The starting design is a 71-residue minibinder that lays two helices and a short strand against its target, a DUF6527 family protein from Pseudomonadota.

Target sequence: MQWLLRWFQQLFGIIPKHRLFRCEEVPESLDLYTLYVVGSGGCYWLAVMVCPCGCGDLIQLSLASNGHPRWVVDEGVRRAASLHPSIHRTAGCRSHFFLKQGKVIWCRD

Starting design: NEAAKQQKENVLRQFRRRKRRLKRRLRRASRSGSASKKELKKLRRKLRRLERQMERFEQQDVIAKPDKADQ

Modelled complex:
Amino acid sequence: MQWLLRWFQQLFGIIPKHRLFRCEEVPESLDLYTLYVVGSGGCYWLAVMVCPCGCGDLIQLSLASNGHPRWVVDEGVRRAASLHPSIHRTAGCRSHFFLKQGKVIWCRD
Amino acid sequence: NEAAKQQKENVLRQFRRRKRRLKRRLRRASRSGSASKKELKKLRRKLRRLERQMERFEQQDVIAKPDKADQ
């Protein structure tokens, strides 16, 4: 039920947009509405975000071009964060969503 | 599932690669004797943070797979 409530909140623009933040190390304190893109020298290998369902888990995704599967990040206006493809967690809360233009778009399974 | 298992292994491989690089930097800096105490402290701190994140990641479920509708 929690994901339905967040879905409504996202649709009505109540939740802030996720912003992309480039860093060399994952901060110890993570913001709920930030996609951390980890790397240096133009070589970004990891994306980290707090799971948007509210469970508190971290989502860590490979950006490395020499691996499969991998995700690609995109930075929009005002650092709006996008990820593709979607994220489907395989355990825990099992959240399934896109991150597009800073918005979490929940998938119905 | 296979994609999710491979995603986890890819992330672990990147963690191990970066851990090895930091360990080499720390060894070279320590041996040369030219590195300041501040630089050595910084490298040790980076290594400890990386190791903590690796442990946190290893304790998580297999994190994610791409949605096939997205591909």
């Amino acid at each position: 039920m929690q994901w339905l409530l967040r879905w409504f909140q996202q649709l009505f623009g109540i939740i802030p947009k996720h912003r992309l933040f480039r860093c060399e190390e994952v901060p110890e304190s993570l913001d709920l509405y930030t996609l951390y893109v980890v790397g240096s020298g133009g070589c970004y290998w990891l994306a980290v975000m707090v799971c948007p369902c509210g469970c508190g888990d971290l989502i860590q995704l490979s950006l490395a071009s020499n691996g499969h599967p991998r995700w690609v990040v995109d930075e929009g206006v005002r650092r709006a964060a996008s990820l593709h493809p979607s994220i489907h967690r395989t355990a825990g809360c099992r959240s399934h969503f896109f991150l597009k233009q800073g918005k979490v778009i929940w998938c119905r399974d | 599932n296979e994609a999710a298992k491979q995603q986890k292994e890819n992330v672990l491989r990147q963690f191990r690669r970066r851990k090895r690089r930091l360990k080499r930097r720390l060894r070279r800096a320590s041996r040369s004797g030219s590195a300041s105490k501040k630089e050595l402290k910084k490298l040790r701190r980076k290594l400890r943070r990386l190791e903590r994140q690796m442990e946190r990641f290893e304790q998580q479920d297999v994190i994610a797979k791409p949605d096939k509708a997205d591909q």

The binder's first helix lies across target W45, L46, H68 and P69. Its second helix presents basic side chains to the acidic target loop holding E24, E25 and E28, and its strand runs beside target H88 and T90. All structures and binding outcomes here come from computation, not from measurement.

Each mutant is made from the best design so far, called the reference, and is compared with it. Replacements always name binder residues, and they are carried forward only when the mutant ranks higher.

## D61->E

Binder D61, in the loop before the strand, forms a salt bridge with target R89 and touches A91. With glutamate there, computed binding stays about level. E61 keeps the same contacts, which suggests that the loop can absorb an extra methylene in this pose.

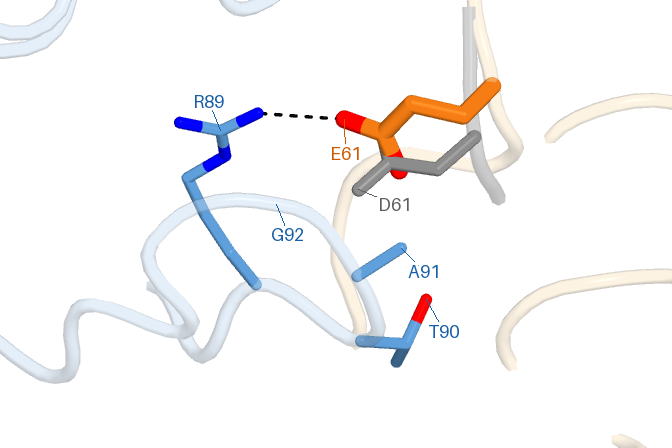
D61->E beside target R89, T90 and A91, with the old side chain in gray, the new one in orange and target residues in blue. In every panel, a dashed line is a polar contact in that particular model; the description keeps to bonds found in a majority of the models.

## Q14->E

On the first helix, Q14 rests against target W45 and A64. The mutant ranks about the same as the reference. E14 retains only the tryptophan contact, and the pose shifts: binder V11 reaches target W45, while binder Q7 and N10 lose hydrogen bonds to the target backbone. Gains and losses may roughly cancel.

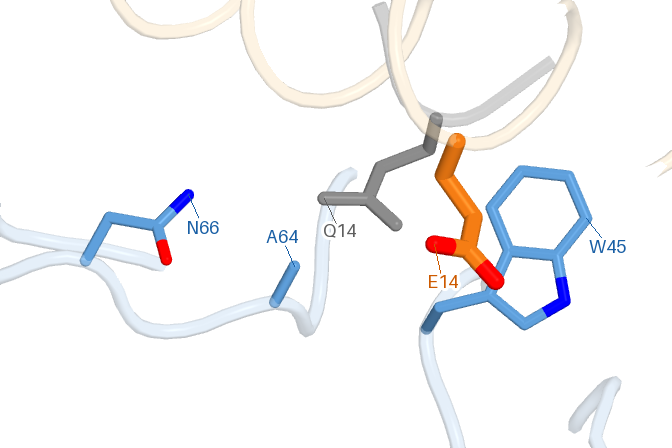
Q14->E with target W45, A64 and N66.

## A64->D

The methyl group of binder A64 lies against target W71. Aspartate leaves the modelled interaction essentially unchanged. D64 only grazes target W71 and H88, so its charge probably escapes burial at little cost.

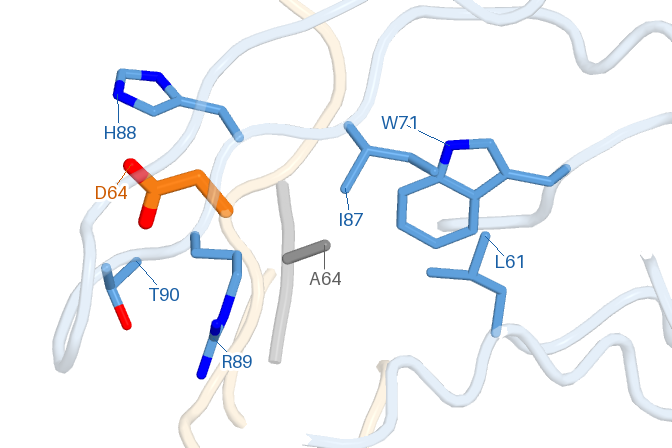
A64->D among target residues including W71, H88 and T90.

## V11->D + V62->A

Binder V11 sits against target L46 and S62, while binder V62 hydrogen-bonds through its backbone to target T90. Computed binding goes down sharply, and the mutant cannot be placed on the target with confidence. A carboxylate facing a leucine is a plausible cause, since it would shed water without finding a countercharge, but the two replacements cannot be judged separately.

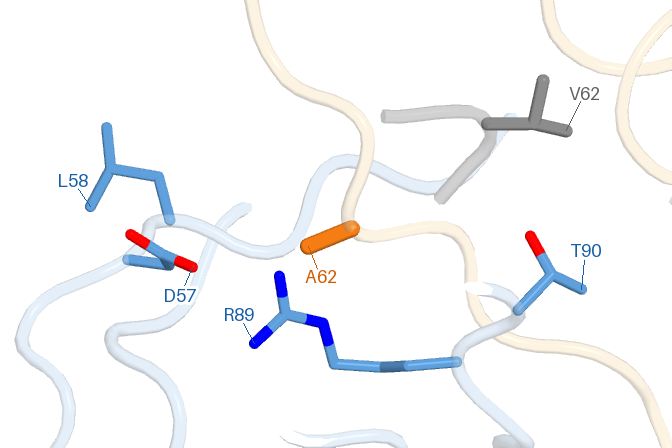
V62->A, with the mutant laid onto the earlier design's pose, near target L58, R89 and T90.

## Q14->N + F15->L

Binder Q14 and F15 both lean on target W45. This mutant ranks lower. The smaller side chains still reach the tryptophan; farther away, binder K46 loses its salt bridge to target E24 and binder R49 meets target E28. Poorer coverage of the indole ring may explain the decline, although neither replacement can be blamed alone.

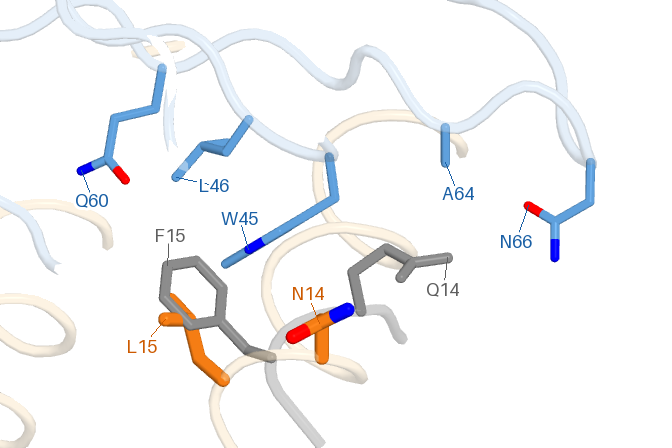
Q14->N + F15->L around target W45, L46 and A64.

## Q6->F

Near the start of the first helix, Q6 contacts target H68 and P69. The modelled interaction gets weaker with phenylalanine. The ring hardly reaches H68, and binder N10 loses its hydrogen bond to that residue's backbone. A rigid aromatic group seems to follow this loop less well than flexible glutamine.

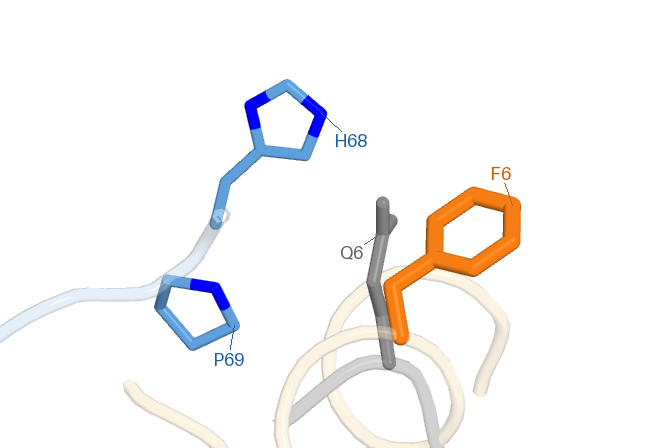
Q6->F next to target H68 and P69.

## Q7->T + K46->R

Binder Q7 hydrogen-bonds to the backbone of target Q60 and touches P69 and W71. Binder K46 pairs with target E24 and lies against E25. Computed binding goes up, and this mutant becomes the reference.

The pose shifts, with T7 against target R70 and R46 in a salt bridge with target E25. Binder R49 gains a salt bridge to target E28, and binder V11 trades target L46 for W45. The strand also changes register: binder I63 now pairs with the backbone of target H88, as K65 did before, and binder D61 pairs with target T90. The benefit may come from this wider reseating, and cannot be assigned to either replacement.

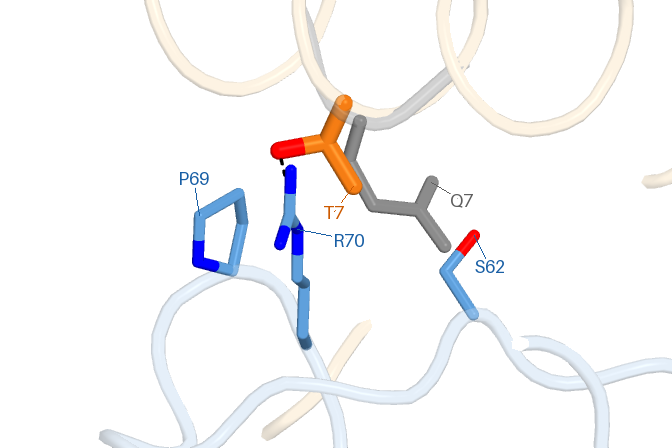
Q7->T, with the old binder laid onto the new pose, near target S62, P69 and R70.

## I63->F

Besides its backbone pairing, binder I63 nestles against target H88 and T90. Phenylalanine ranks lower. The backbone bond and the T90 contact survive, but packing against H88 is lost, and binder D61 loosens from target T90 and A91. Isoleucine, whose branched shape favors strands, probably fits here better than a broad ring.

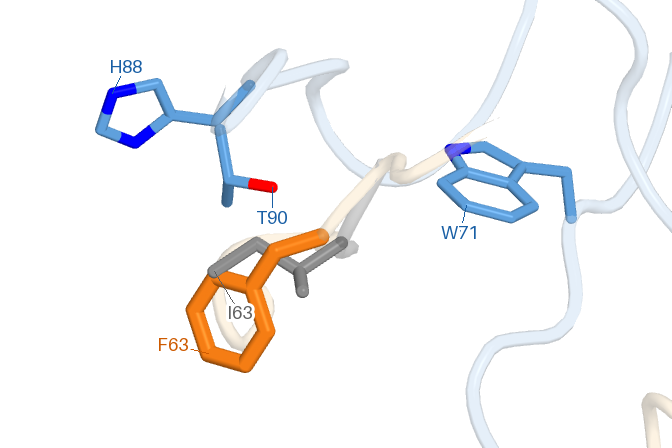
I63->F with target W71, H88 and T90.

## D61->T + V62->Q

Binder D61 is hydrogen-bonded through its backbone to target T90 and touches A91, while binder V62 contacts target W71. Together the replacements weaken the modelled interaction. Both new residues merely brush the target, and binder I63 and K65 lose packing against target H88 and H96, respectively. The start of the strand appears to come loose, through either replacement or both.

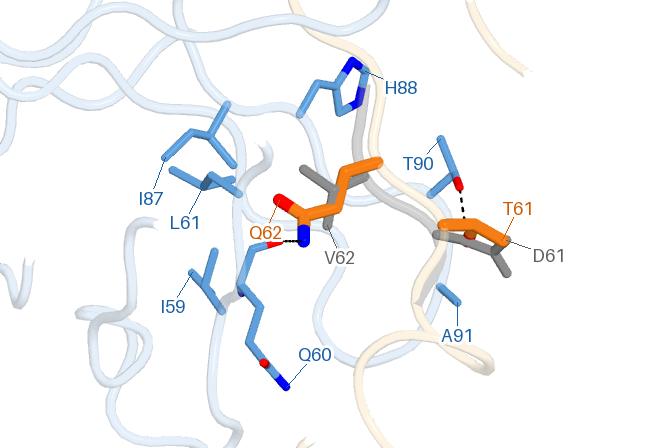
D61->T + V62->Q near target I59, Q60, T90 and A91.

## T7->W

In the reference, binder T7 touches target R70. Computed binding falls with tryptophan. W7 spreads over target S62, H68 and P69, yet distant binder D70 parts from target H84. The bulky ring may disturb the overall seating, though its local contacts do not explain the decline.

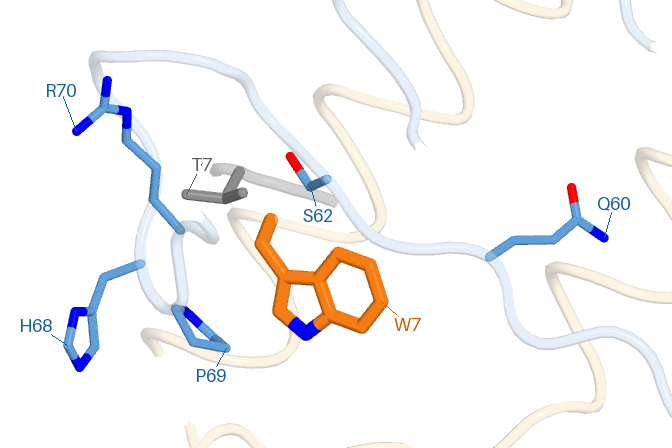
T7->W among target S62, H68, P69 and R70.

## F57->E

At the end of the second helix, F57 covers target L46 and Q60. The mutant ranks far lower, and no reliable bound arrangement emerges. The likely reason is twofold: a large nonpolar contact disappears, and a charge arrives where it would be poorly solvated.

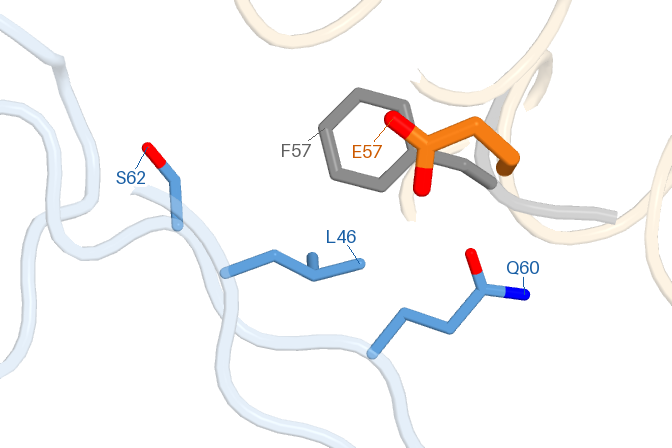
F57->E with target L46, Q60 and S62.

## D61->Y

Binder D61 holds its loop against target T90 and A91, with backbone hydrogen bonding to T90. With tyrosine, the modelled interaction gets weaker. Y61 finds no lasting partner, the pose moves, and binder R49 loses its salt bridge to target E28. A side chain can apparently disrupt even a backbone contact if it does not suit the loop.

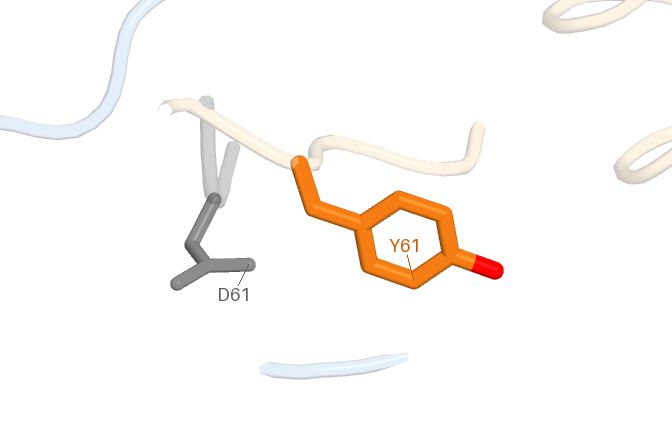
D61->Y, with the old binder laid onto the new pose and no target residue near enough to draw.

## Q53->N

On the second helix, Q53 touches target V26 and hydrogen-bonds through its backbone to target Q60. The shorter amide ranks higher and is carried into the new reference. N53 keeps the hydrogen bond but gives up V26, while binder K65 and D70 lose contact with target H96 and H84, respectively. These contact changes do not account for the gain.

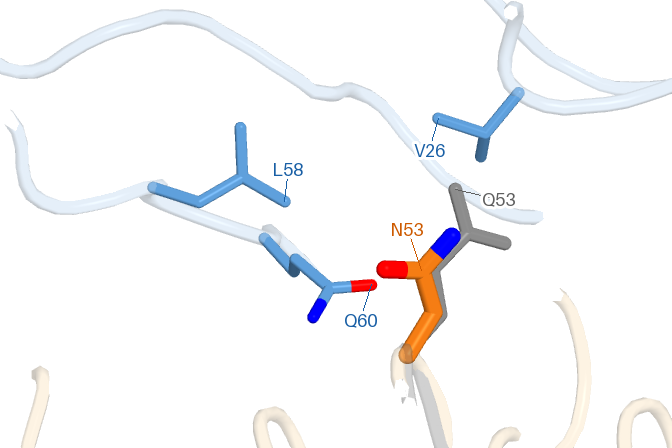
Q53->N beside target V26, L58 and Q60.

## D61->E in the current reference

Binder D61 now pairs with the backbone of target T90 and touches A91, without its original salt bridge to R89. This time glutamate raises computed binding, and the mutant becomes the reference. E61 preserves the backbone pairing and the A91 contact, and neighboring V62 gains a contact with target L61. The longer acid may let the shifted strand settle better. Since the same replacement is neutral in the starting design, its value seems to depend on the surroundings.

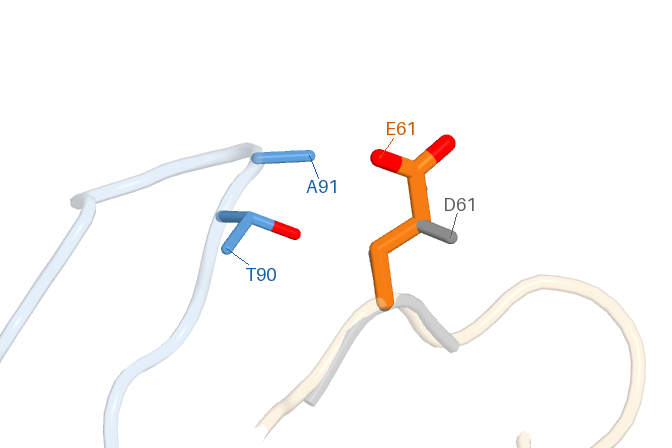
D61->E next to target T90 and A91.

## V11->I

Binder V11 lies against target W45 and S62. Although isoleucine adds only one carbon, the modelled interaction gets much weaker. I11 contacts target L46, Q60, L61 and S62 in a shifted pose. Binder A3 loses its contact with target H68, binder A4 its backbone bond to that histidine, and binder T7 its contact with target G67. The extra bulk probably pushes the helix out of place, costing more than the new packing returns.

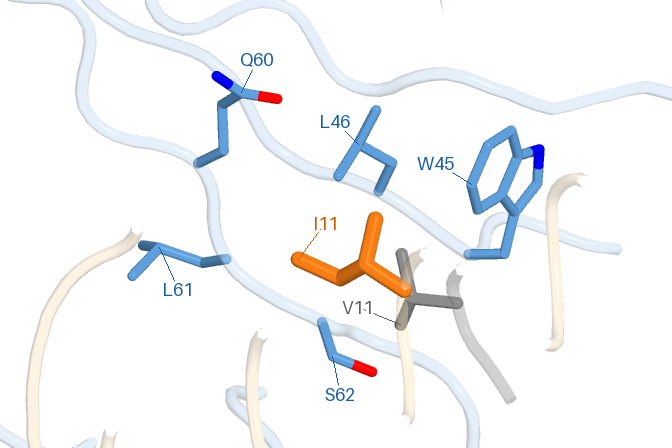
V11->I among target W45, L46, Q60, L61 and S62.

## A64->H

Binder A64 now fits against target W71 and P85. Computed binding goes down with histidine. The ring also reaches target P69, but binder K65 loses its backbone pairing with target S86, and binder V62 leaves target L61 and R89. Histidine may wedge the strand away. The aspartate tolerated here earlier is smaller and belongs to a design with a different strand register.

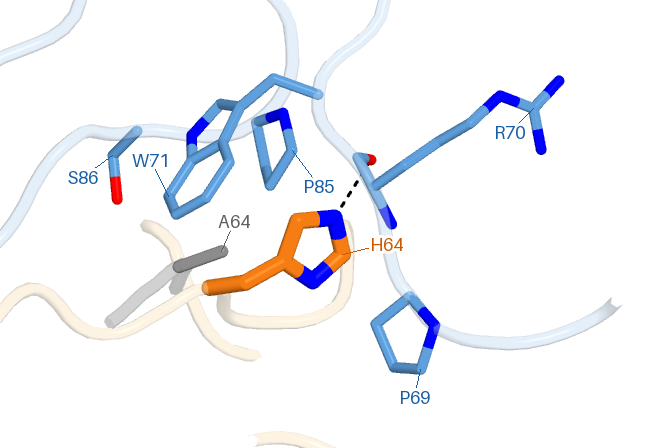
A64->H with target P69, W71, P85 and S86.

## R46->Y

Binder R46 forms a salt bridge with target E25. The tyrosine mutant ranks far below the reference. Y46 makes only glancing contact with the glutamate, and a new contact between binder F57 and target L46 does not compensate. Loss of a positive charge facing the acidic loop is the most likely cause.

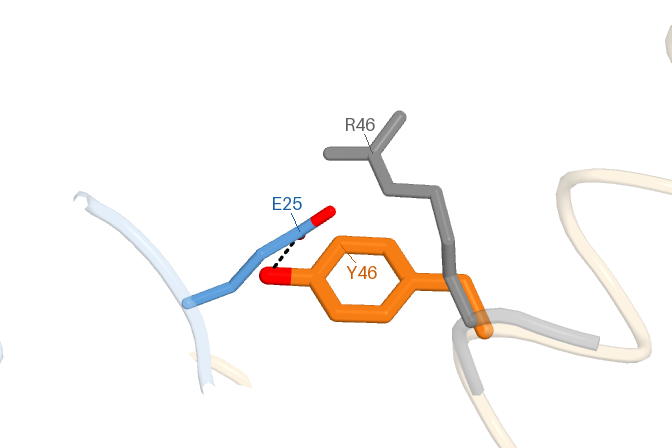
R46->Y opposite target E25.

## E58->K

Binder E58, on the second helix, has no persistent contact with the target. Reversing its charge leaves computed binding about where it is, so the reference stands. K58 also lacks a partner, although binder V62 loses its contact with target R89. Charge seems to matter little at this position outside the interface.

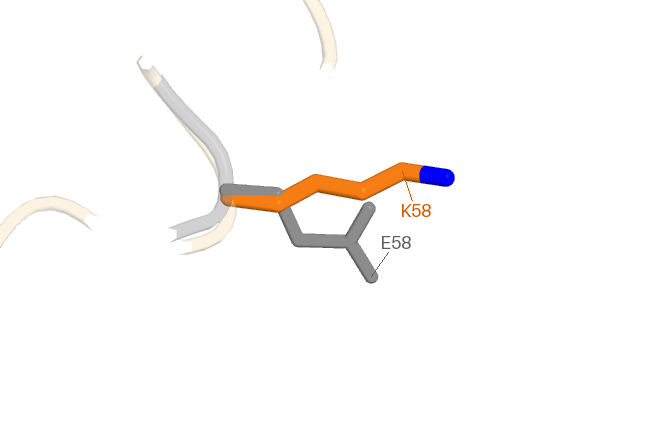
E58->K, with no target residue near enough to draw.

## The final design

The best design carries Q7->T + K46->R + Q53->N + D61->E. It ranks far higher than the starting design, and its interface is predicted with confidence.

Final sequence: NEAAKQTKENVLRQFRRRKRRLKRRLRRASRSGSASKKELKKLRRRLRRLERNMERFEQQEVIAKPDKADQ

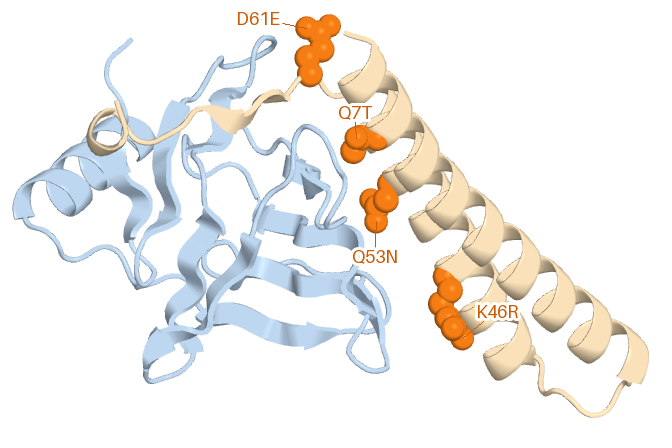
The whole final complex, with the target in pale blue, the binder in pale orange and the side chains that differ from the start as orange spheres.

## What the target wants from a binder

On the binder's first helix, the predictions favor compact side chains near the target's H68 loop, where binder A3, A4 and T7 sit. Aromatic replacements at positions 6 and 7 are best avoided. Position 11 prefers valine, with even isoleucine predicted to be costly. Binder Q14, F15 and R18 gather around target W45, and shrinking 14 and 15 together is disfavored.

On the second helix, the predictions favor positive charge opposite target E25 and E28, supplied by binder R45, R46 and R49, with the direct evidence at position 46. They also favor asparagine over glutamine at 53, and strongly prefer nonpolar phenylalanine to an acid at 57. Position 58 accepts either charge.

Along the loop and strand, the favored side chains preserve backbone pairing from binder positions 61, 63 and 65 to target T90, H88 and S86. That means glutamate at 61, branched nonpolar residues at 62 and 63, and a small residue at 64. Bulky rings at 61, 63 or 64 all lower computed binding. Throughout, a larger side chain that adds local contacts is a poor predicted bargain if it displaces the backbone hydrogen bonds around it.